The target was the CRISPR-associated protein Cas2 from Campylobacterales.

Target sequence: MENIELVVILDVENLKDKEKFEKHLKKEGFNIVPEEEFVYTGISSTTTFSTKAYILEVFKKGLQKTEFDSCNMVFLLNETPYPPYIYDKTTNDFEEVK

Starting nanobody, numbered sequentially along the chain: EVQLVESGGGLVQPGRSLTLSCAASGFTVILYRMGWYRQAPGKQRELVAAILAVRPRYADSVKGRFTISRDNAKNSIYLQMNSLRPEDTALYYCARTLYLRSDSPNAVWGQGTQVTVSS

Structure prediction before any mutation:
């Protein structure tokens, strides 16, 4: 089984505790890209389906540890882009943009 | 073939407006971070505006004056530039990037469109 290289890009508005958010991401195996704002990398050794679910869950949980106004997310798995997601505060979950 | 084609540049007087367009082919713009960058003579290329999903972001020097937008049906992005100043004079590039910084890996760049703001 070959590894999947991840790049996750967020556009987050008014994140109150970036340090707490990023500590959570590091614990879950994501790396912070230096000198960039909200760009993270990682490696997954499972399916693309499971990898997508993991990204969505980890980033949701990380955002829920702090206050923020809005968050949009895109990610690439092995350089393949996927439809973007918007965090919906009414459901407290990411929703796919169609 | 992946391409970005800018248009809409020109010579305008200070205080006037201009709209730049960027037509993308070979990929779908909503799936990526798209942006406008500019390079003045003797300076490094710098971010002007970017859009990811639905949220735009702007360089401090253009906030309140410039607006980035995306038209998914036309697979295009735009830059509305209002209240233009001489310091906005630069070659403007459309880009598909991973990072906001101008040296983003795997970036796709257009050839640029010149904007000159002068009396």

All structures and outcomes below were computed, and no binding was measured.

## Mutant 1

The edit p.Tyr99Arg, in the binder's CDR3, was predicted to be damaging relative to the starting design. Tyr99 had rested against target Val33, Glu36 and Val39, whereas the mutant had no reliable bound arrangement. Although arginine could pair with glutamate, the valines probably suited an aromatic ring better.

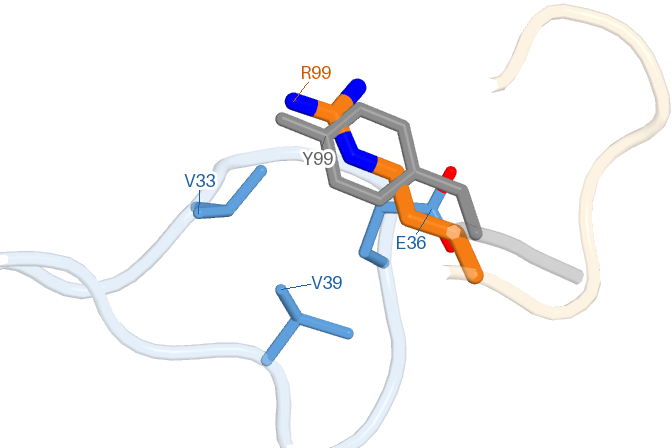
The p.Tyr99Arg edit, with the old side chain gray, the new one orange and target Val33, Glu36 and Val39 blue. Throughout, dashed lines are the polar contacts of just the one model drawn; the text goes by what most predictions agree on, which may be fewer bonds.

## Mutant 2

Together, p.Leu52Lys in CDR2 and p.Tyr99His and p.Arg101Tyr in CDR3 were predicted to be damaging. Binder Leu52 had touched target Ile9, Asp11 and Val74, and binder Arg101 had formed a salt bridge with target Glu36. The mutant could not be placed with confidence. A charge beside hydrophobic strand residues may have been costly, but no edit was isolated.

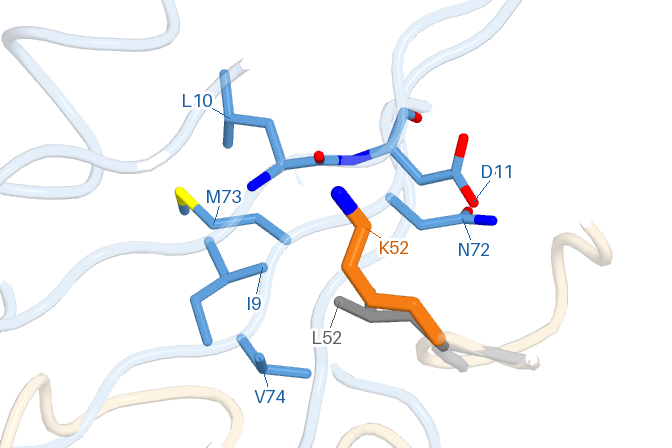
The p.Leu52Lys edit, overlaid on the earlier pose near target Ile9, Asp11 and Val74.

## Mutant 3

Pairing p.Leu31Trp in CDR1 with p.Tyr99Thr was predicted to be damaging. Binder Leu31 had lain against target Pro81, and the new contacts were uncertain. Threonine may have been too short to cover the target valines, although the bulky tryptophan could also have contributed.

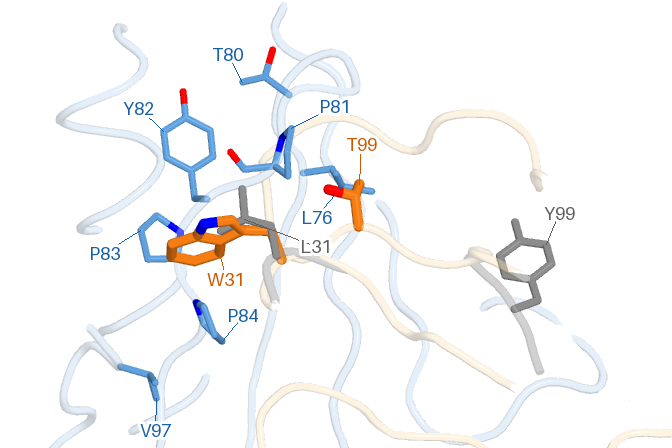
The p.Leu31Trp and p.Tyr99Thr edits on the earlier pose, with target Pro81, Tyr82 and Pro83.

## Mutant 4

The combination of p.Tyr32Arg in CDR1, p.Arg55Asn in CDR2 and p.Arg101Gly was predicted to be damaging. It removed a ring from target Pro81 and the arginines that had paired with target Asp11 and Glu36. No dependable complex emerged, and any of these losses might have mattered.

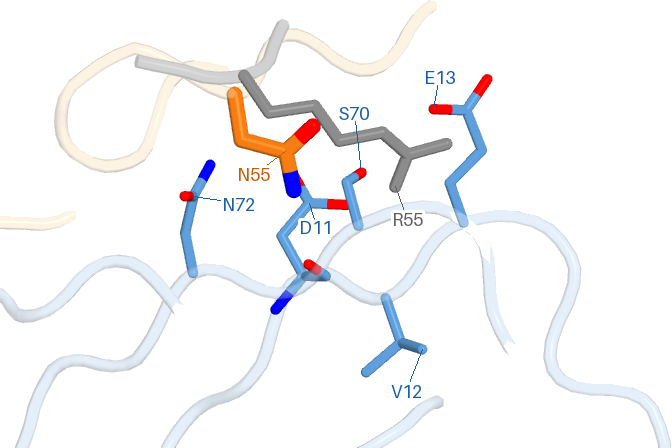
The p.Arg55Asn edit on the earlier pose, beside target Asp11, Val12 and Glu13.

## Mutant 5

For p.Tyr32Leu, p.Leu52His and p.Arg55Ser, the predicted effect was damaging. The binder's placement became uncertain. Histidine offered a polar ring where leucine had met target Ile9 and Val74, a plausible mismatch that could not be separated from the other edits.

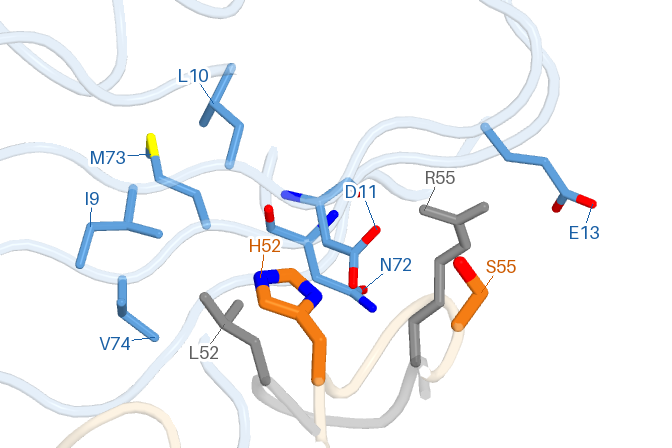
The p.Leu52His and p.Arg55Ser edits on the earlier pose, near target Ile9, Asp11 and Val74.

## Mutant 6

The edits p.Tyr32Phe, p.Ala53Tyr and p.Arg55Ser were predicted to be tolerated, with essentially no change, so the start remained the best design so far. Binder Phe32 still met target Pro81. In CDR2, Tyr53 kept alanine's contact with target Asn72 but exchanged target Pro84 for Ile86, which binder Val54 no longer touched. Binder Ser55 hydrogen-bonded to target Asp11, suggesting that the former salt bridge was dispensable.

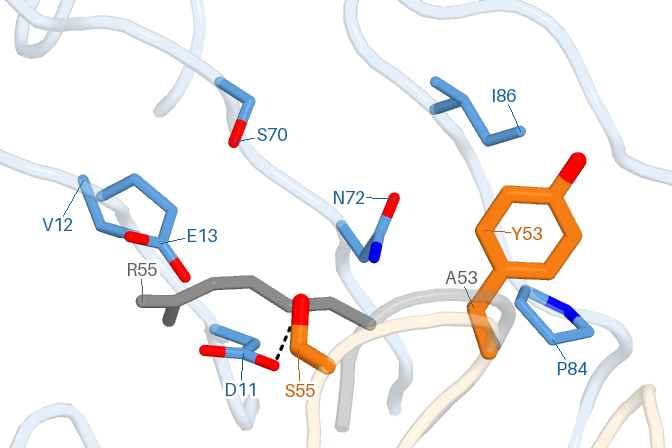
The p.Arg55Ser and p.Ala53Tyr edits, with target Asp11, Asn72, Pro84 and Ile86.

## Mutant 7

On its own, p.Arg55Gln was predicted to be strongly advantageous, giving a new best design so far. Arginine had formed a salt bridge with target Asp11 and a hydrogen bond to the target's Val12 backbone. Glutamine stayed against target Asp11 and Glu13, hydrogen-bonded to the latter and also reached target Asn72. The shorter, neutral amide apparently fitted this polar patch better, even though binder Arg57 lost its salt bridge with target Glu37.

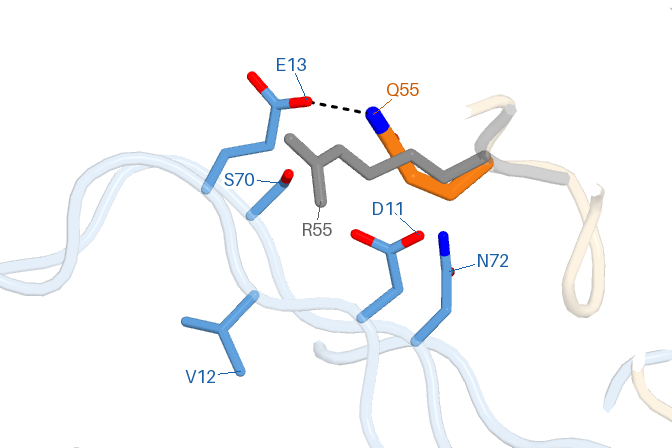
The p.Arg55Gln edit among target Asp11, Glu13 and Asn72.

## Mutant 8

Added to mutant 7, p.Leu31Val and p.Leu98Tyr were predicted to be severely damaging. The leucines, in CDR1 and CDR3, had touched target Pro81 and Ile9 respectively, and no convincing complex remained. Valine may have lacked reach, or tyrosine may have lacked room.

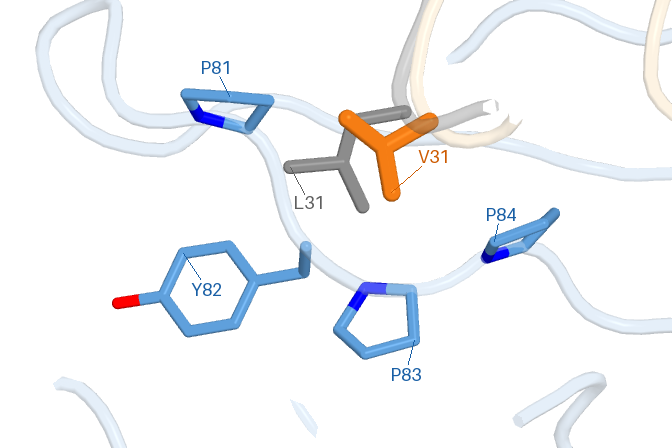
The p.Leu31Val edit beside target Pro81, Tyr82, Pro83 and Pro84.

## Mutant 9

The CDR3 edit p.Leu100Asp was predicted to be highly damaging. Leu100 had hydrogen-bonded through its backbone to target Glu36, but the mutant could not be positioned reliably. Aspartate could make the same backbone bond, so repulsion between the acidic side chains was a likely cause.

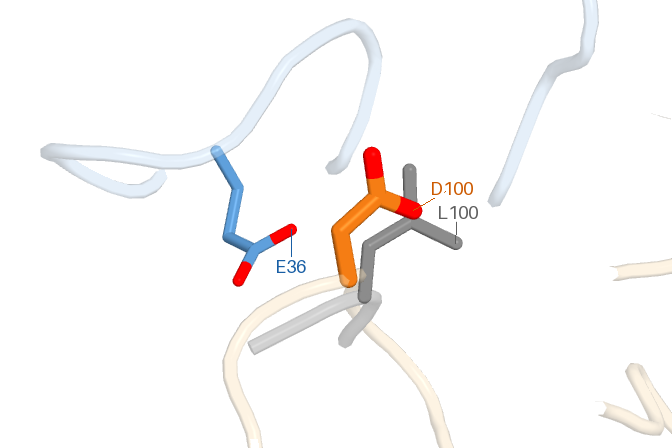
The p.Leu100Asp edit on the earlier pose, beside target Glu36.

## Mutant 10

A strongly damaging effect was predicted for p.Leu52Phe. In mutant 7, binder Leu52 had nestled among target Ile9, Asn72, Met73 and Val74, whereas phenylalanine left the binding mode unresolved. Both side chains are hydrophobic, which pointed to size and shape as the constraint.

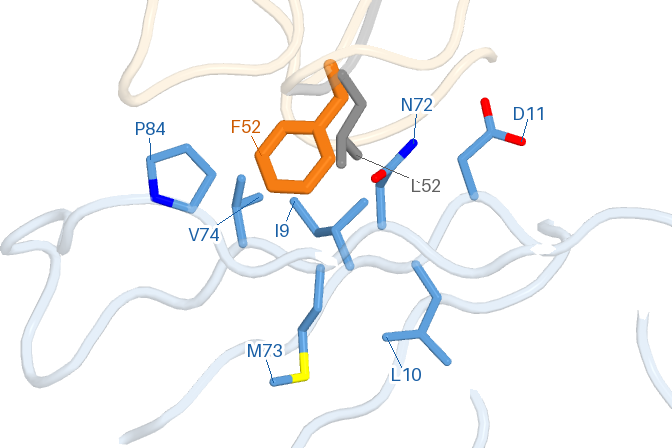
The p.Leu52Phe edit on the earlier pose, among target Ile9, Asn72, Met73 and Val74.

## Mutant 11

Combining p.Ile30Leu in CDR1 with p.Leu52Lys was predicted to be severely damaging. Binder Ile30 had only grazed target Pro84 and Val97, and the mutant's contacts could not be trusted. Lysine in the largely nonpolar site of binder Leu52 seemed the likelier cause, though it was not tested alone.

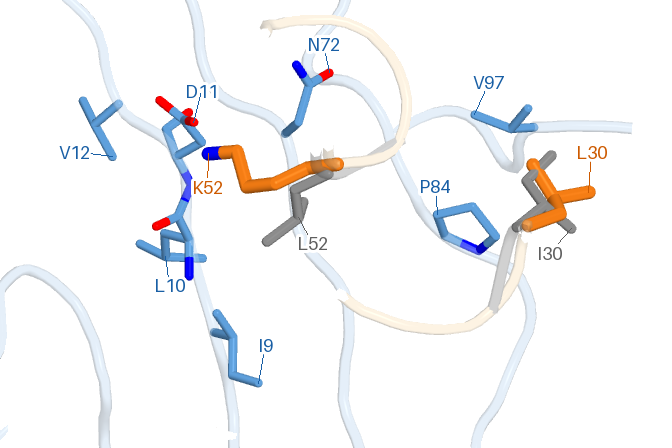
The p.Leu52Lys and p.Ile30Leu edits on the earlier pose, with target Ile9, Asn72, Pro84 and Val97.

## Mutant 12

The pair p.Ala53Gly and p.Arg101Tyr was predicted to be advantageous, and both joined p.Arg55Gln in the best design so far. Glycine merely brushed target Asn72 and Pro84, where alanine had fitted closely. Tyrosine gave up arginine's salt bridge, by then with target Glu35, but kept the backbone hydrogen bond to target Glu36 and leaned on target Glu37.

Elsewhere, the binder's Val54 backbone and Gln55 gained hydrogen bonds to target Asn72 and Ser70 respectively, and binder Arg57 formed a salt bridge with target Glu13. Glycine may have let CDR2 settle against the strands, but neither edit could be credited alone.

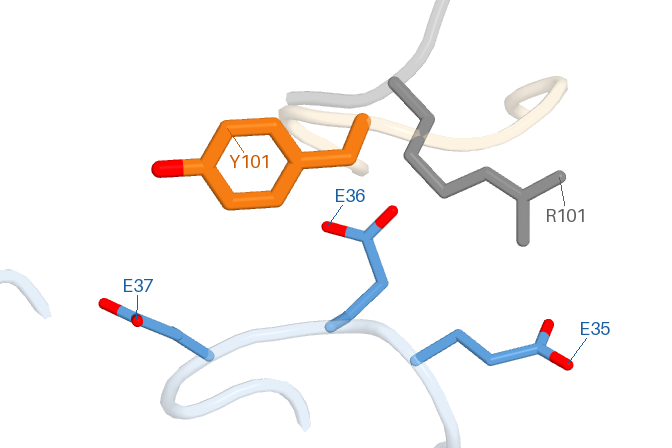
The p.Arg101Tyr edit beside target Glu35, Glu36 and Glu37.

## Mutant 13

Relative to mutant 12, p.Val54Thr with p.Leu100Asp was predicted to be highly damaging. Binder Val54 had contacted target Ile86 as well as Asn72, and the mutant had no clear placement. Threonine added polarity at a hydrophobic contact, but the aspartate alone might have explained the result, as in mutant 9.

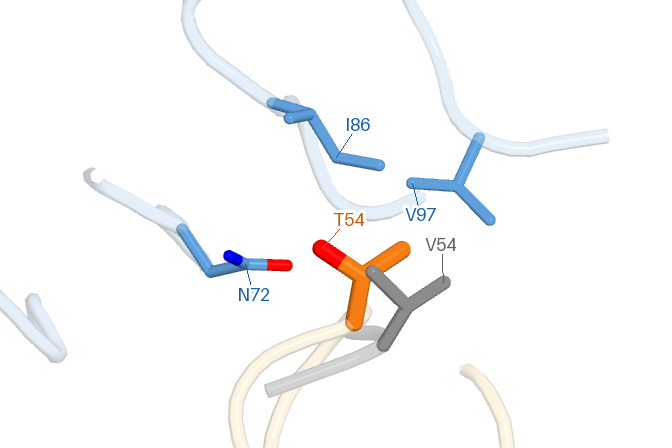
The p.Val54Thr edit on the earlier pose, near target Asn72, Ile86 and Val97.

## Mutant 14

Made alone in mutant 12, p.Leu100Asp was predicted to be severely damaging. The backbone bond to target Glu36 gave way to an uncertain interface. The threonine of mutant 13 was therefore unnecessary for a large loss, and charge repulsion remained plausible.

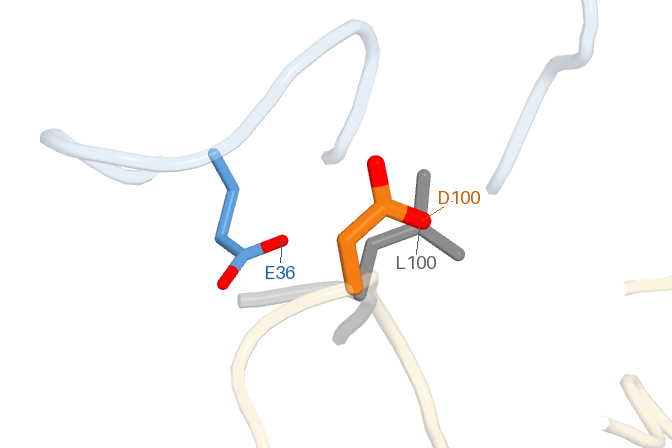
The p.Leu100Asp edit and target Glu36, overlaid in the earlier pose.

## Mutant 15

When p.Leu100Asp was joined by p.Tyr101Arg, the predicted effect was strongly damaging. Both binder positions had made backbone hydrogen bonds to target Glu36, and no reliable arrangement replaced them. A neighboring positive charge apparently could not offset the aspartate.

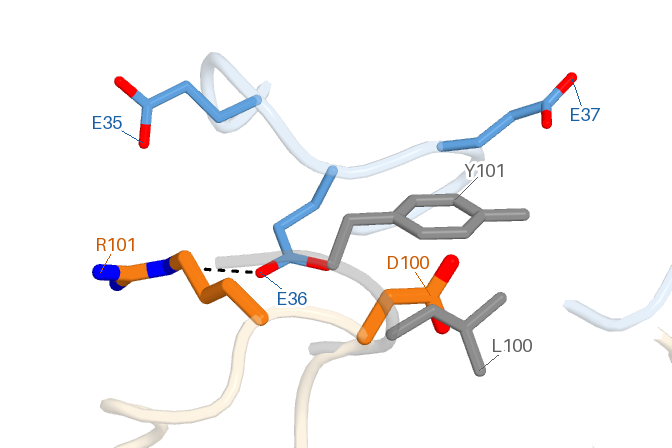
The p.Tyr101Arg and p.Leu100Asp edits, with target Glu35, Glu36 and Glu37.

## Mutant 16

The edits p.Ile30Phe, p.Leu31Tyr and p.Leu98Val were predicted to be advantageous over mutant 12 and were carried forward. Binder Phe30 kept target Pro84 and added Val97 and Lys98, while binder Tyr31 kept target Pro81 and Pro83 and added Tyr82. Binder Val98 retained target Ile9 but lost Leu76, and binder Val54 lost target Ile86. Broader aromatic coverage of the proline-rich loop may have outweighed those losses, although the edits were not separated.

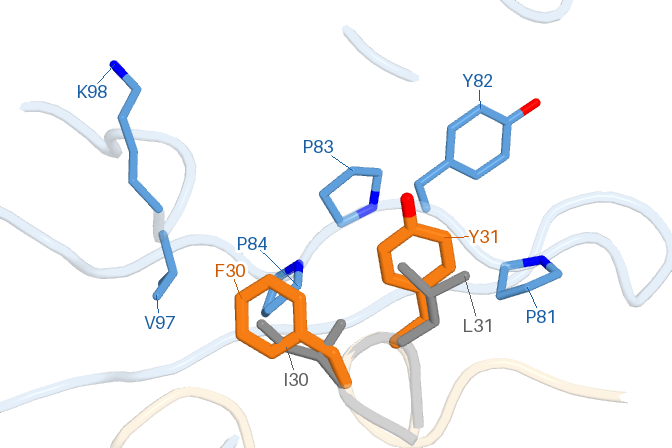
The p.Leu31Tyr and p.Ile30Phe edits, with target Pro81 through Pro84, Val97 and Lys98.

## Mutant 17

Applying p.Gly53Ala and p.Tyr101Arg to mutant 16 was predicted to be damaging. Alanine pressed closer to target Asn72 and Pro84, and arginine kept the backbone bond to target Glu36. Binder Val54 regained target Ile86 but lost its backbone bond to target Asn72, and binder Ser102 lost its hydrogen bonds to target Glu36. This mirrored mutant 12, suggesting that the pair acted partly through neighboring residues.

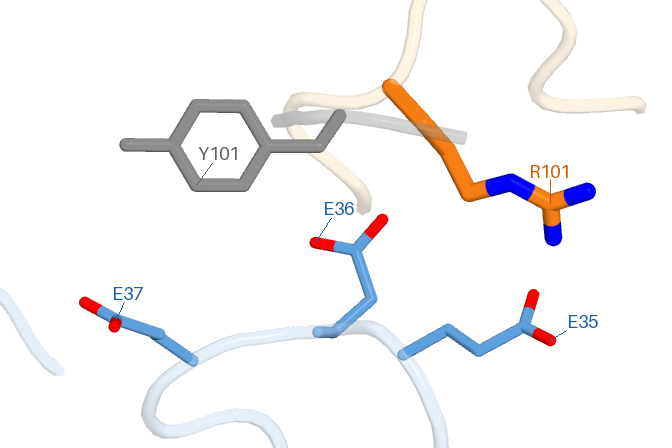
The p.Tyr101Arg edit near target Glu35, Glu36 and Glu37.

## What the predictions favored

Mutant 16 was the best design overall and was predicted to be far better than the start. It carried p.Ile30Phe, p.Leu31Tyr, p.Ala53Gly, p.Arg55Gln, p.Leu98Val and p.Arg101Tyr.

Final sequence: EVQLVESGGGLVQPGRSLTLSCAASGFTVFYYRMGWYRQAPGKQRELVAAILGVQPRYADSVKGRFTISRDNAKNSIYLQMNSLRPEDTALYYCARTVYLYSDSPNAVWGQGTQVTVSS

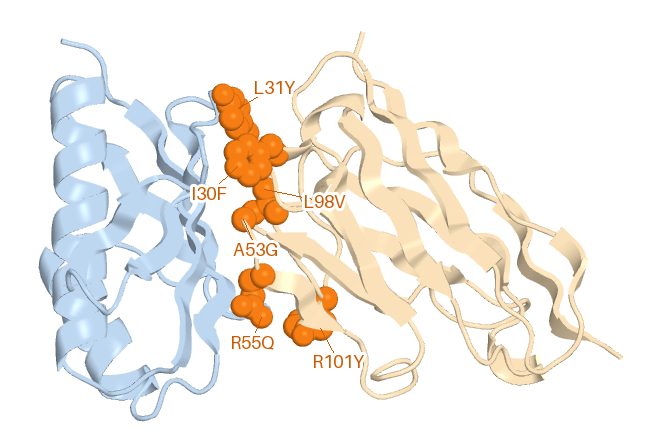
The final complex, with the target pale blue, the binder pale orange and side chains that differ from the start as orange spheres.

Against the target's strands, the predictions favored a binder with compact, aliphatic Leu52, neutral, hydrogen-bonding Gln55, and positive Arg57 beside target Asp11 and Glu13. Over the proline-rich loop, they favored aromatic rings at binder positions 30 to 32. At the acidic loop, binder Tyr99 covered target Val33 and Val39, while the backbone of binder residues 100 to 102 held target Glu36. Only Gln55 was advantageous as a lone edit, since binder Gly53 and Tyr101 were tested as a pair, and Phe30, Tyr31 and Val98 as a group.

The predictions argued most clearly against aspartate at binder position 100, phenylalanine at 52 and arginine at 99. Combined edits also suggested avoiding charged or polar side chains at 52 and keeping the tyrosine at 99.